Mutating a minibinder against a Spirosomataceae nucleotidyltransferase

The surface covered on this Spirosomataceae nucleotidyltransferase comprised a helix with exposed leucine and phenylalanine side chains, neighbouring strands, and loops bearing several aspartates. An 82-residue helical minibinder lay across it. All structures and binding effects described here were computed, and none was tested by experiment.

Target sequence: MHTRTINIIRNYFRNKPVRKAYIFGSYARNEQSKDSDLDILVDIDSNENVSLFEFGRMLEDLKELLKVDIDLVAEDGLSKHIKPFIDKDKILIYER

Starting binder sequence: MKLTARQRLNRLAAKHFRKGQKVFKVLYRKVMKELPGKVTSDEFAQALIDVVNELGDKNLSDEELAEIVLEKLREVARRKAQ

Here is the predicted structure of the unmutated complex.
């Protein structure tokens, strides 16, 4: 994954209620195709009230900035069945 | 104390994880265009959860599912406007 892409993501999250952000999935494994979504996992600041509308705004902003389809997943509330698969390949790219 | 709307969606999406995410992306754009400020985050999440639970195993496209959810949200908005 390009350093420029990582820096765009890092700059975007600086003023958001996000403590950590990770890449996971095909991009983290370097197995992405041109049709692959960029999977981003975020740790939302527990002191912040982030609505689905605010979450959707971040998704659309990142899609526009990066010119790829984005899947944005919040870490809070992840089921115990999904979490191990994400944790297996996730890569930290932003931390407050 | 109940889980937040976002947390409920994440837990439900475990069964249909990718489908829920894809439908949410399409649905968000439609809601912001047609129903800005007309529904709450909780109402949004519940409608999406209900449809994905009922129809997520069917061979329906993301767009088809998003439109079904949008119709449910139109009804919610209409009832609130009365």
């Amino acid at each position: 994954m390009h350093t420029r892409t990582i820096n765009i993501i890092r700059n975007y999250f600086r003023n958001k209620p996000v403590r950590k952000a990770y890449i996971f999935g095909s991009y983290a494994r370097n197995e992405q195709s041109k049709d692959s979504d960029l999977d981003i996992l975020v740790d939302i600041d527990s002191n912040e009230n982030v609505s689905l509308f605010e979450f959707g705004r971040m998704l659309e902003d990142l899609k526009e900035l990066l010119k790829v389809d984005i899947d944005l997943v919040a870490e809070d509330g992840l089921s115990k069945h999904i979490k191990p698969f994400i944790d297996k390949d996730k890569i930290l790219i932003y931390e407050r | 104390m109940k889980l937040t709307a976002r947390q409920r969606l994440n837990r439900l999406a475990a069964k249909h994880f990718r489908k829920g995410q894809k439908v949410f992306k399409v649905l968000y754009r439609k809601v912001m265009k047609e129903l800005p400020g007309k529904v709450t985050s909780d109402e949004f999440a519940q409608a999406l959860i209900d449809v994905v639970n009922e129809l997520g195993d069917k061979n329906l496209s993301d767009e088809e599912l998003a439109e079904i959810v949008l119709e449910k949200l139109r009804e919610v908005a209409r009832r609130k406007a009365q």

At each step, a script mutated the parent sequence, meaning the best binder up to that point, and the variant was compared with that parent.

1. F24W enlarged a ring on binder helix 2 that rested against target L52, G56 and L59. Predicted binding was reduced, and the mutation was dropped. Tryptophan kept those neighbours and reached target F55, but binder R6 lost its packing with target L52, as did binder S41 with target F53. The bigger ring may have crowded nearby parts of the interface.

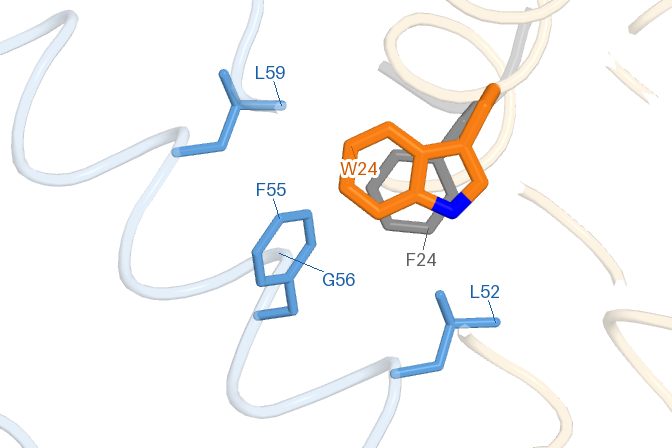
F24W beside target L52, F55, G56 and L59, with the old side chain gray, the new one orange and target residues blue. Each close-up shows one of several predicted models, with close polar atoms joined by dashes; a bond that most other predictions lack is treated as absent in the text.

2. R11K exchanged one positive residue for another on helix 1, where arginine only grazed target G77. Predicted binding was essentially unchanged, so the parent sequence stayed. Lysine sat more closely against G77, while binder S41 lost contact with target F53. Keeping the charge at a marginal contact probably altered little.

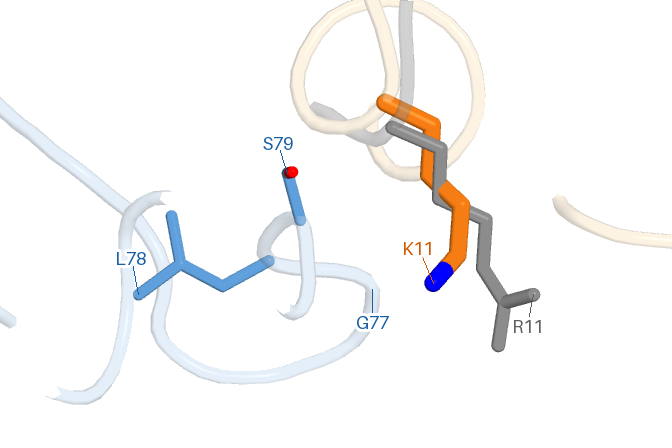
R11K near target G77, L78 and S79.

3. Y28E replaced a helix 2 tyrosine that lay against target F53, G56 and E60 and hydrogen-bonded to the backbone of F53 and R57. The mutation was computed to be strongly unfavorable and was discarded. No reliable bound arrangement emerged. Losing the ring and placing a negative charge near target E60 could both have contributed.

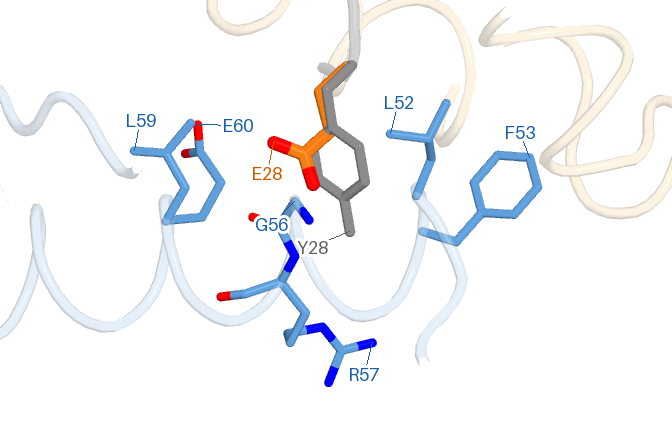
Y28E, overlaid on the parent's pose, with target F53, G56, R57 and E60.

4. S41E put a longer, acidic side chain on helix 3, where serine touched target F53 and hydrogen-bonded to the backbone of target L52. The modelled interface improved, and S41E entered the parent sequence. Glutamate hydrogen-bonded to target S51 and the backbone of L52 and F53, and packed against these residues too. They lie at the start of a target helix, where free backbone NH groups welcome a negative charge, so the glutamate plausibly capped that helix.

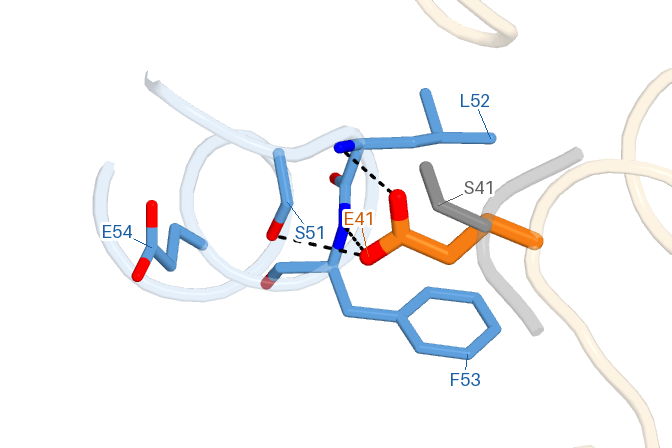
S41E with target S51, L52, F53 and E54.

5. R6Y/K25Y/M32Q altered helices 1 and 2. Binder R6 had formed a salt bridge with target D76, bonded to the V50 backbone and touched L52, F55 and A74. Binder K25 had paired with target D37 and D71, bonded to the I70 backbone and touched L59, while binder M32 rested on target F53. By the model, the variant was less likely to bind, and it was set aside. Y6 packed against target V50, L52 and F55, and Y25 against L59, E60 and K63, but neither kept the old polar bonds, and Q32 only brushed F53. Lost charge pairing was a likely cost, though no single mutation could be blamed.

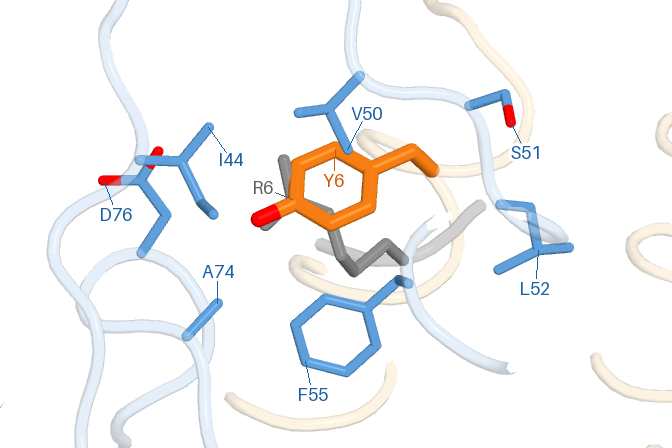
R6Y among target V50, L52, F55, A74 and D76.

6. R18H removed a helix 2 arginine that formed salt bridges with target D39 and D71. The change was computed to be about neutral and was not kept. Histidine made no lasting contact with the target, while binder Y28 gained packing against target R57. These salt bridges may have been worth little, as often happens when water competes for the charges.

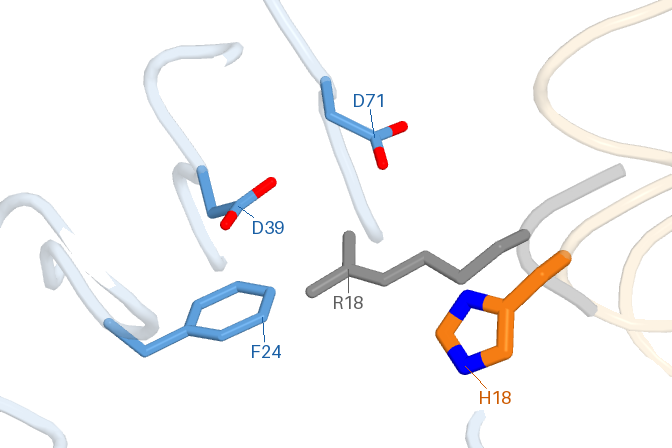
R18H with the target's F24, D39 and D71.

7. A14S added a hydroxyl to a helix 1 alanine in light contact with target I82. Predicted binding stayed about level, and alanine was retained. Serine merely skimmed target H81 and I82, apparently finding no hydrogen-bond partner there.

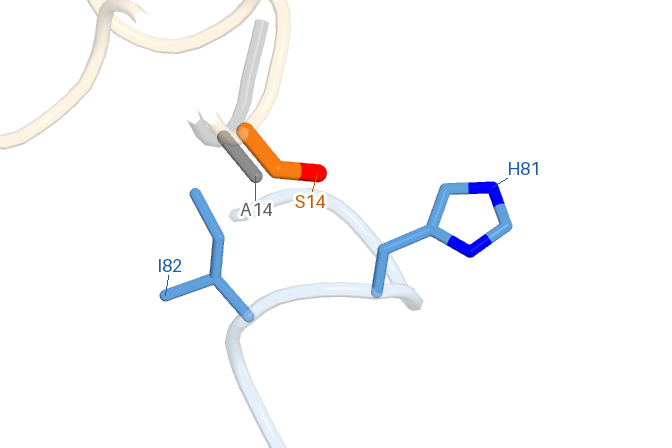
A14S next to target H81 and I82.

8. E41R reversed the charge of the glutamate bonded to target S51 and the backbone of L52 and F53. Predicted binding was sharply reduced, so glutamate stayed. The binder could not be placed with confidence, consistent with a positive side chain being ill suited to the start of the target helix.

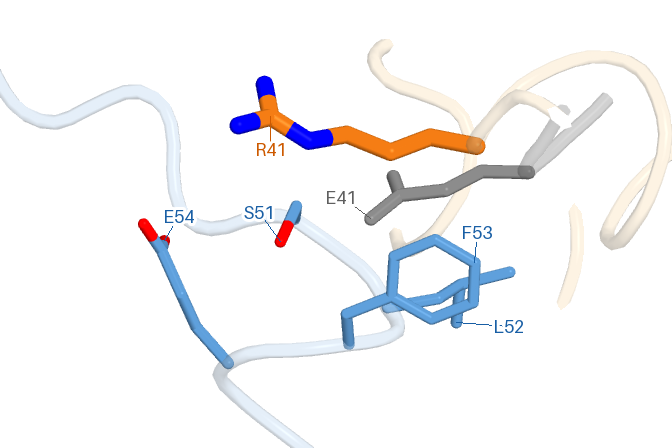
E41R beside target S51, L52, F53 and E54.

9. E41K put lysine in place of the same glutamate, against target S51, L52 and F53. This variant was far less likely to bind, by the model, and was rejected. Its bound position was also uncertain. Like arginine, lysine cannot accept hydrogen bonds from backbone NH groups, which suggested that length alone was insufficient here.

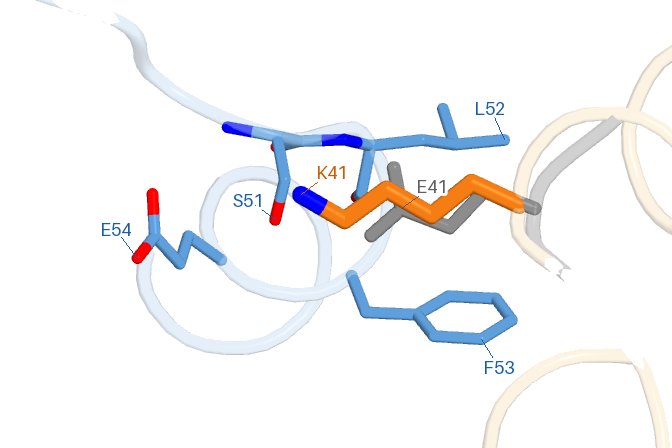
E41K, overlaid on the parent's pose, with target S51, L52, F53 and E54.

10. Q7Y replaced a helix 1 glutamine that hydrogen-bonded to target D76 and lay against D76 and G77. The mutation was computed to be favorable and joined S41E in the parent sequence. Tyrosine kept the packing without the hydrogen bond, while binder R6 gained contact with target I44 and binder N10 with target G77. The broad ring may have helped helix 1 settle onto this loop.

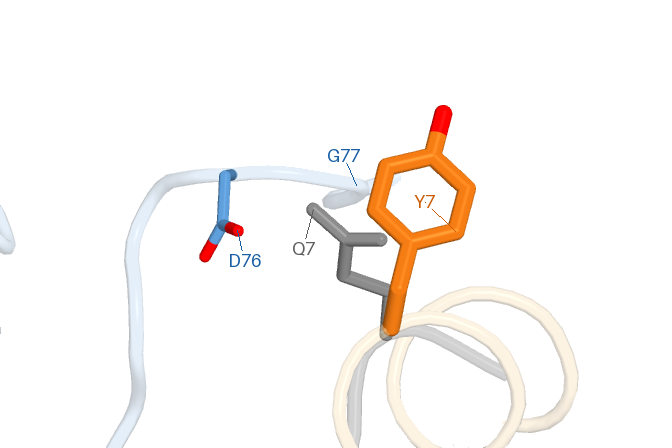
Q7Y with target D76 and G77.

11. L9Y introduced a ring on helix 1 where leucine touched target L52. Predicted binding was effectively unchanged, and the parent sequence kept leucine. Tyrosine reached target F55 as well as L52, but binder R6 shifted from F55 toward target V50 and S51, and binder Y7 left target D76 and G77. Gains and losses may have cancelled.

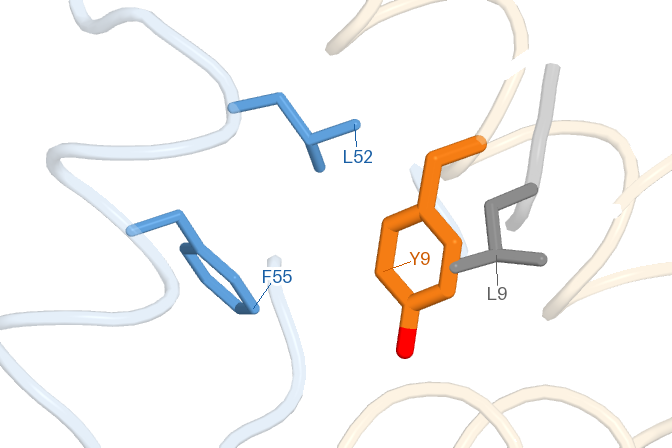
L9Y beside target L52 and F55.

12. N10D made an acid of the helix 1 asparagine that hydrogen-bonded to the backbone of target A74 and D76 and touched G77. The modelled interface deteriorated, and asparagine was kept. Aspartate still touched G77 but lost the backbone bonds and sat near the negative D76, and binder Y7 lost its hold on the loop. Charge repulsion and the missing amide donor were the likely causes.

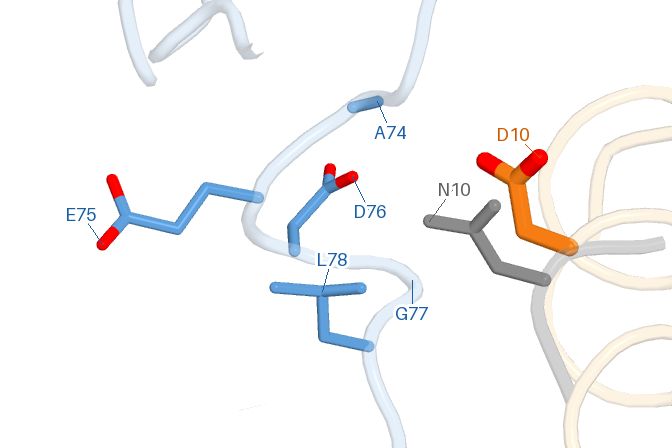
N10D near target A74, D76 and G77.

13. R11L/A13Y/K22Y changed helices 1 and 2. Binder R11 had touched target G77 and bonded to its backbone, A13 had no stable partner, and K22 had formed salt bridges with target D37 and D71. Together the mutations were computed to be unfavorable, and none was kept. L11 lost steady contact, Y13 only grazed target G77, and Y22 lay against target D71 without a charge to pair with it. Binder Y7 again lost its packing. Removing positive residues from an acidic neighbourhood may have hurt, but the individual effects were not separable.

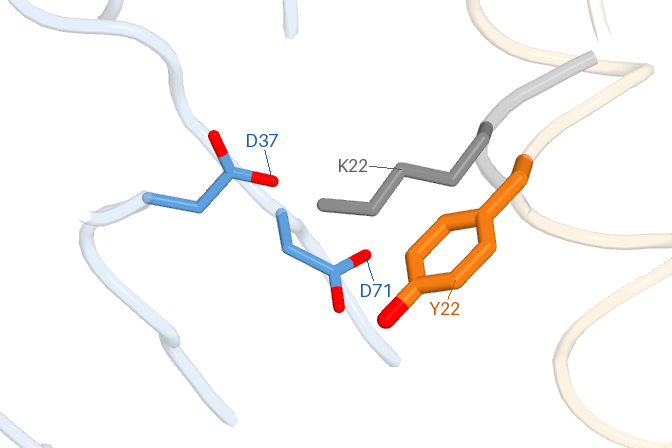
K22Y with target D37 and D71.

14. Y28P put proline in place of the tyrosine that spanned target F53, G56, R57 and E60. Predicted binding was greatly reduced, and the parent sequence stood. The model gave no dependable complex. Proline lacks the aromatic ring and hydroxyl and may also have distorted helix 2. Together with Y28E, this pointed to the tyrosine as an anchor.

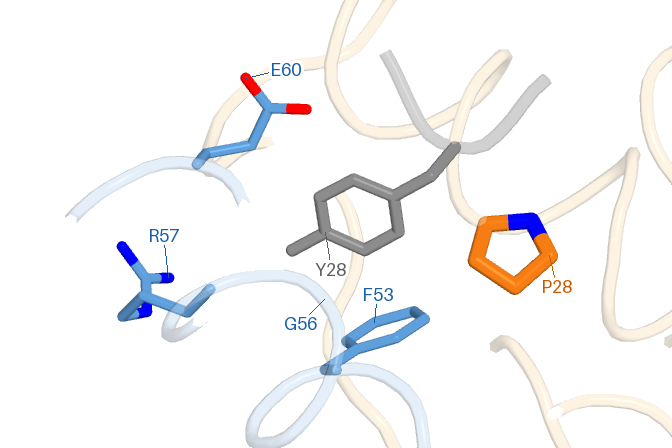
Y28P facing target F53, G56, R57 and E60.

15. F24Y added a hydroxyl to the helix 2 ring seated on target L52 and G56. The variant was less likely to bind, by the model, and was dropped. Tyrosine hydrogen-bonded to the backbone of those residues and also touched target L59, while binder R11 lost its bond to target G77. The added contacts did not explain the result. As with tryptophan, the site may have been too snug for anything larger than phenylalanine.

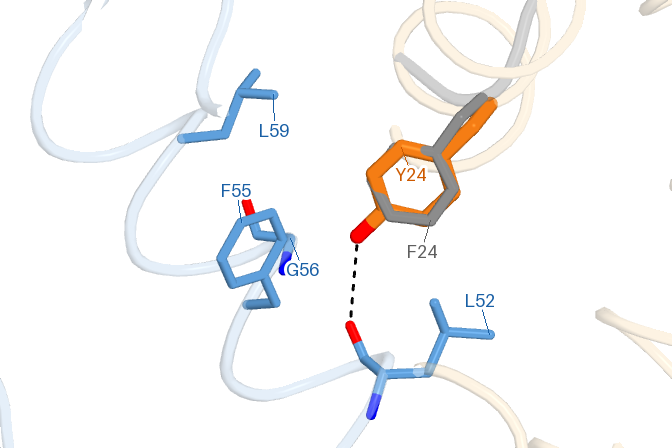
F24Y among target L52, F55, G56 and L59.

16. R29Y replaced a helix 2 arginine that packed and paired with target E60 while lying near the positive target K63. The mutation was computed to be highly unfavorable and was not adopted. No trustworthy placement was found, so the new contacts were unknown. The salt bridge to E60 may have mattered much more than any repulsion from K63.

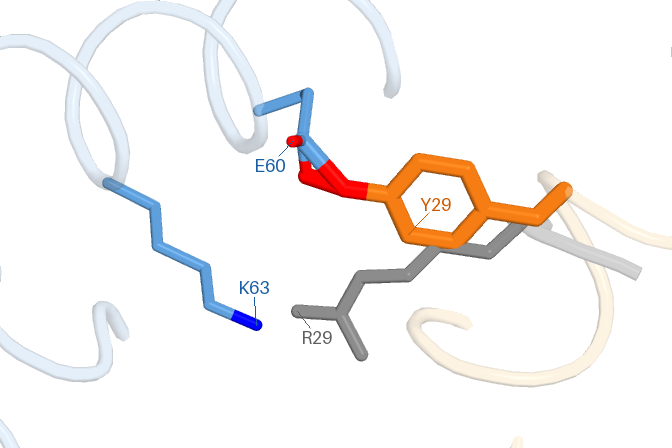
R29Y beside target E60 and K63.

17. R6L/N10A/F44L shortened side chains on helices 1 and 3. Binder R6 had paired with target D76, bonded to the V50 backbone and touched I44, L52 and F55. Binder N10 had bonded to the backbone of target A74 and D76, and binder F44 had covered target L52 and F53. The modelled interface deteriorated severely, and the set was discarded. L6 touched target V50, F55 and A74, A10 only G77, and L44 only F53. Binder E41 also lost its bonds to target S51 and the F53 backbone. Lost polar bonds and thinner packing probably combined, in unknown shares.

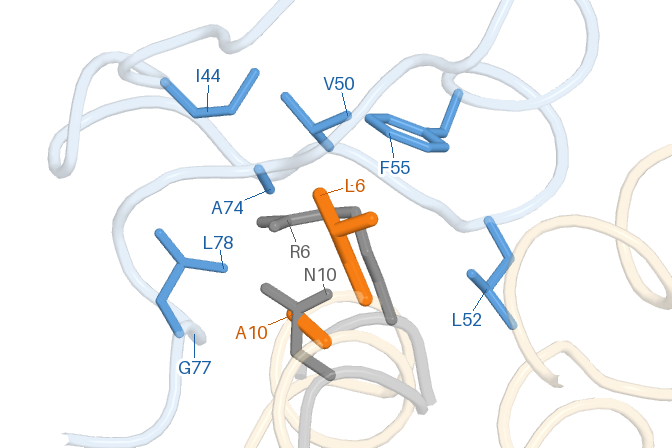
R6L and N10A with target V50, L52, F55, A74 and G77.

18. E41Y placed an uncharged ring where glutamate bonded to target S51 and the backbone of L52 and F53. Predicted binding fell steeply, so glutamate remained. The complex could not be modelled with confidence. Tyrosine was probably too bulky for a site that had accommodated serine, and it lacked glutamate's charge.

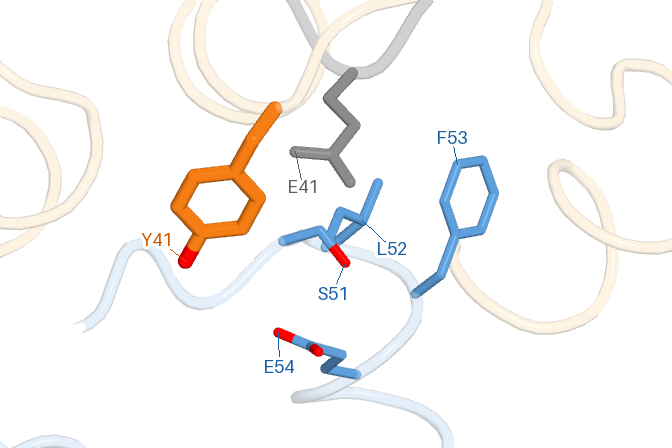
E41Y near target S51, L52, F53 and E54.

19. L9Y/Q21R/V52M spanned helices 1, 2 and 3. Binder L9 had touched target L52, binder Q21 had bonded to the backbone of target L72, and binder V52 had no persistent target contact. Predicted binding improved, and the variant became the parent sequence. Y9 covered target L52 and F55, R21 formed a salt bridge with target D71 and lay against V73, and M52 stayed out of contact. Binder Y7 again lost its packing. Since L9Y alone had been neutral, the new salt bridge was a plausible explanation, though an effect of M52 or of the combination could not be excluded.

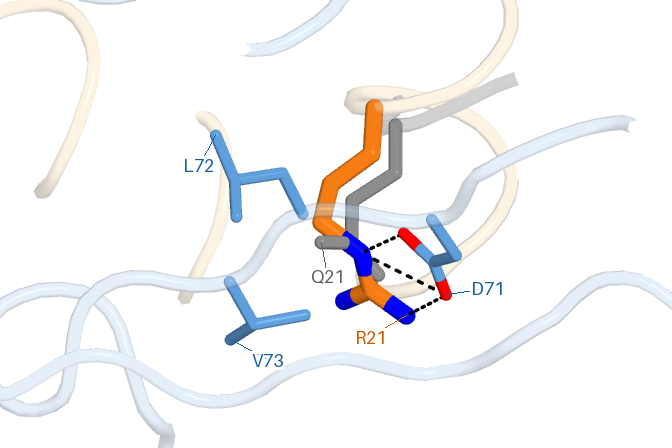
Q21R with target D71, L72 and V73.

The best design overall carried Q7Y/L9Y/Q21R/S41E/V52M. Its predicted binding was greatly improved over the start, and its interface was modelled with confidence.

Final binder sequence: MKLTARYRYNRLAAKHFRKGRKVFKVLYRKVMKELPGKVTEDEFAQALIDVMNELGDKNLSDEELAEIVLEKLREVARRKAQ

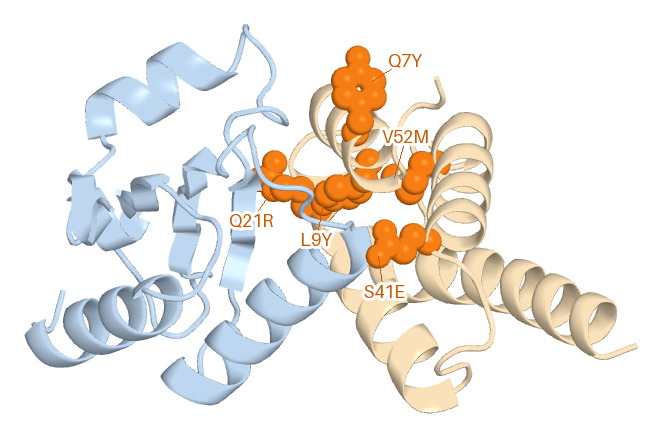
The whole final complex, with the target pale blue, the binder pale orange and side chains that differ from the start as orange spheres.

Along the target helix, the predictions favored a closely fitted aromatic core with charged residues at its edges. Binder F24 suited the surface around target L52 and G56 better than either larger ring, and binder Y28 supplied both packing and backbone hydrogen bonds. Glutamate was the best residue tried at binder position 41, where it appeared to cap the helix, and arginine at binder position 29 paired with target E60. Binder M32 and F44 covered target F53, but were never mutated alone.

Toward the acidic strands and loops, the predictions favored a neutral amide at binder position 10. Positive side chains at binder positions 6, 21, 22 and 25 also appeared useful, although that evidence came only from combined mutations. Tyrosine at position 7 was favorable when introduced, though its contacts did not last, while positions 9, 11, 14 and 18 tolerated the single changes tried. The changes to avoid, by the model, were a positive or aromatic residue at 41, an acid at 10, a larger ring at 24, and the loss of binder Y28 or R29.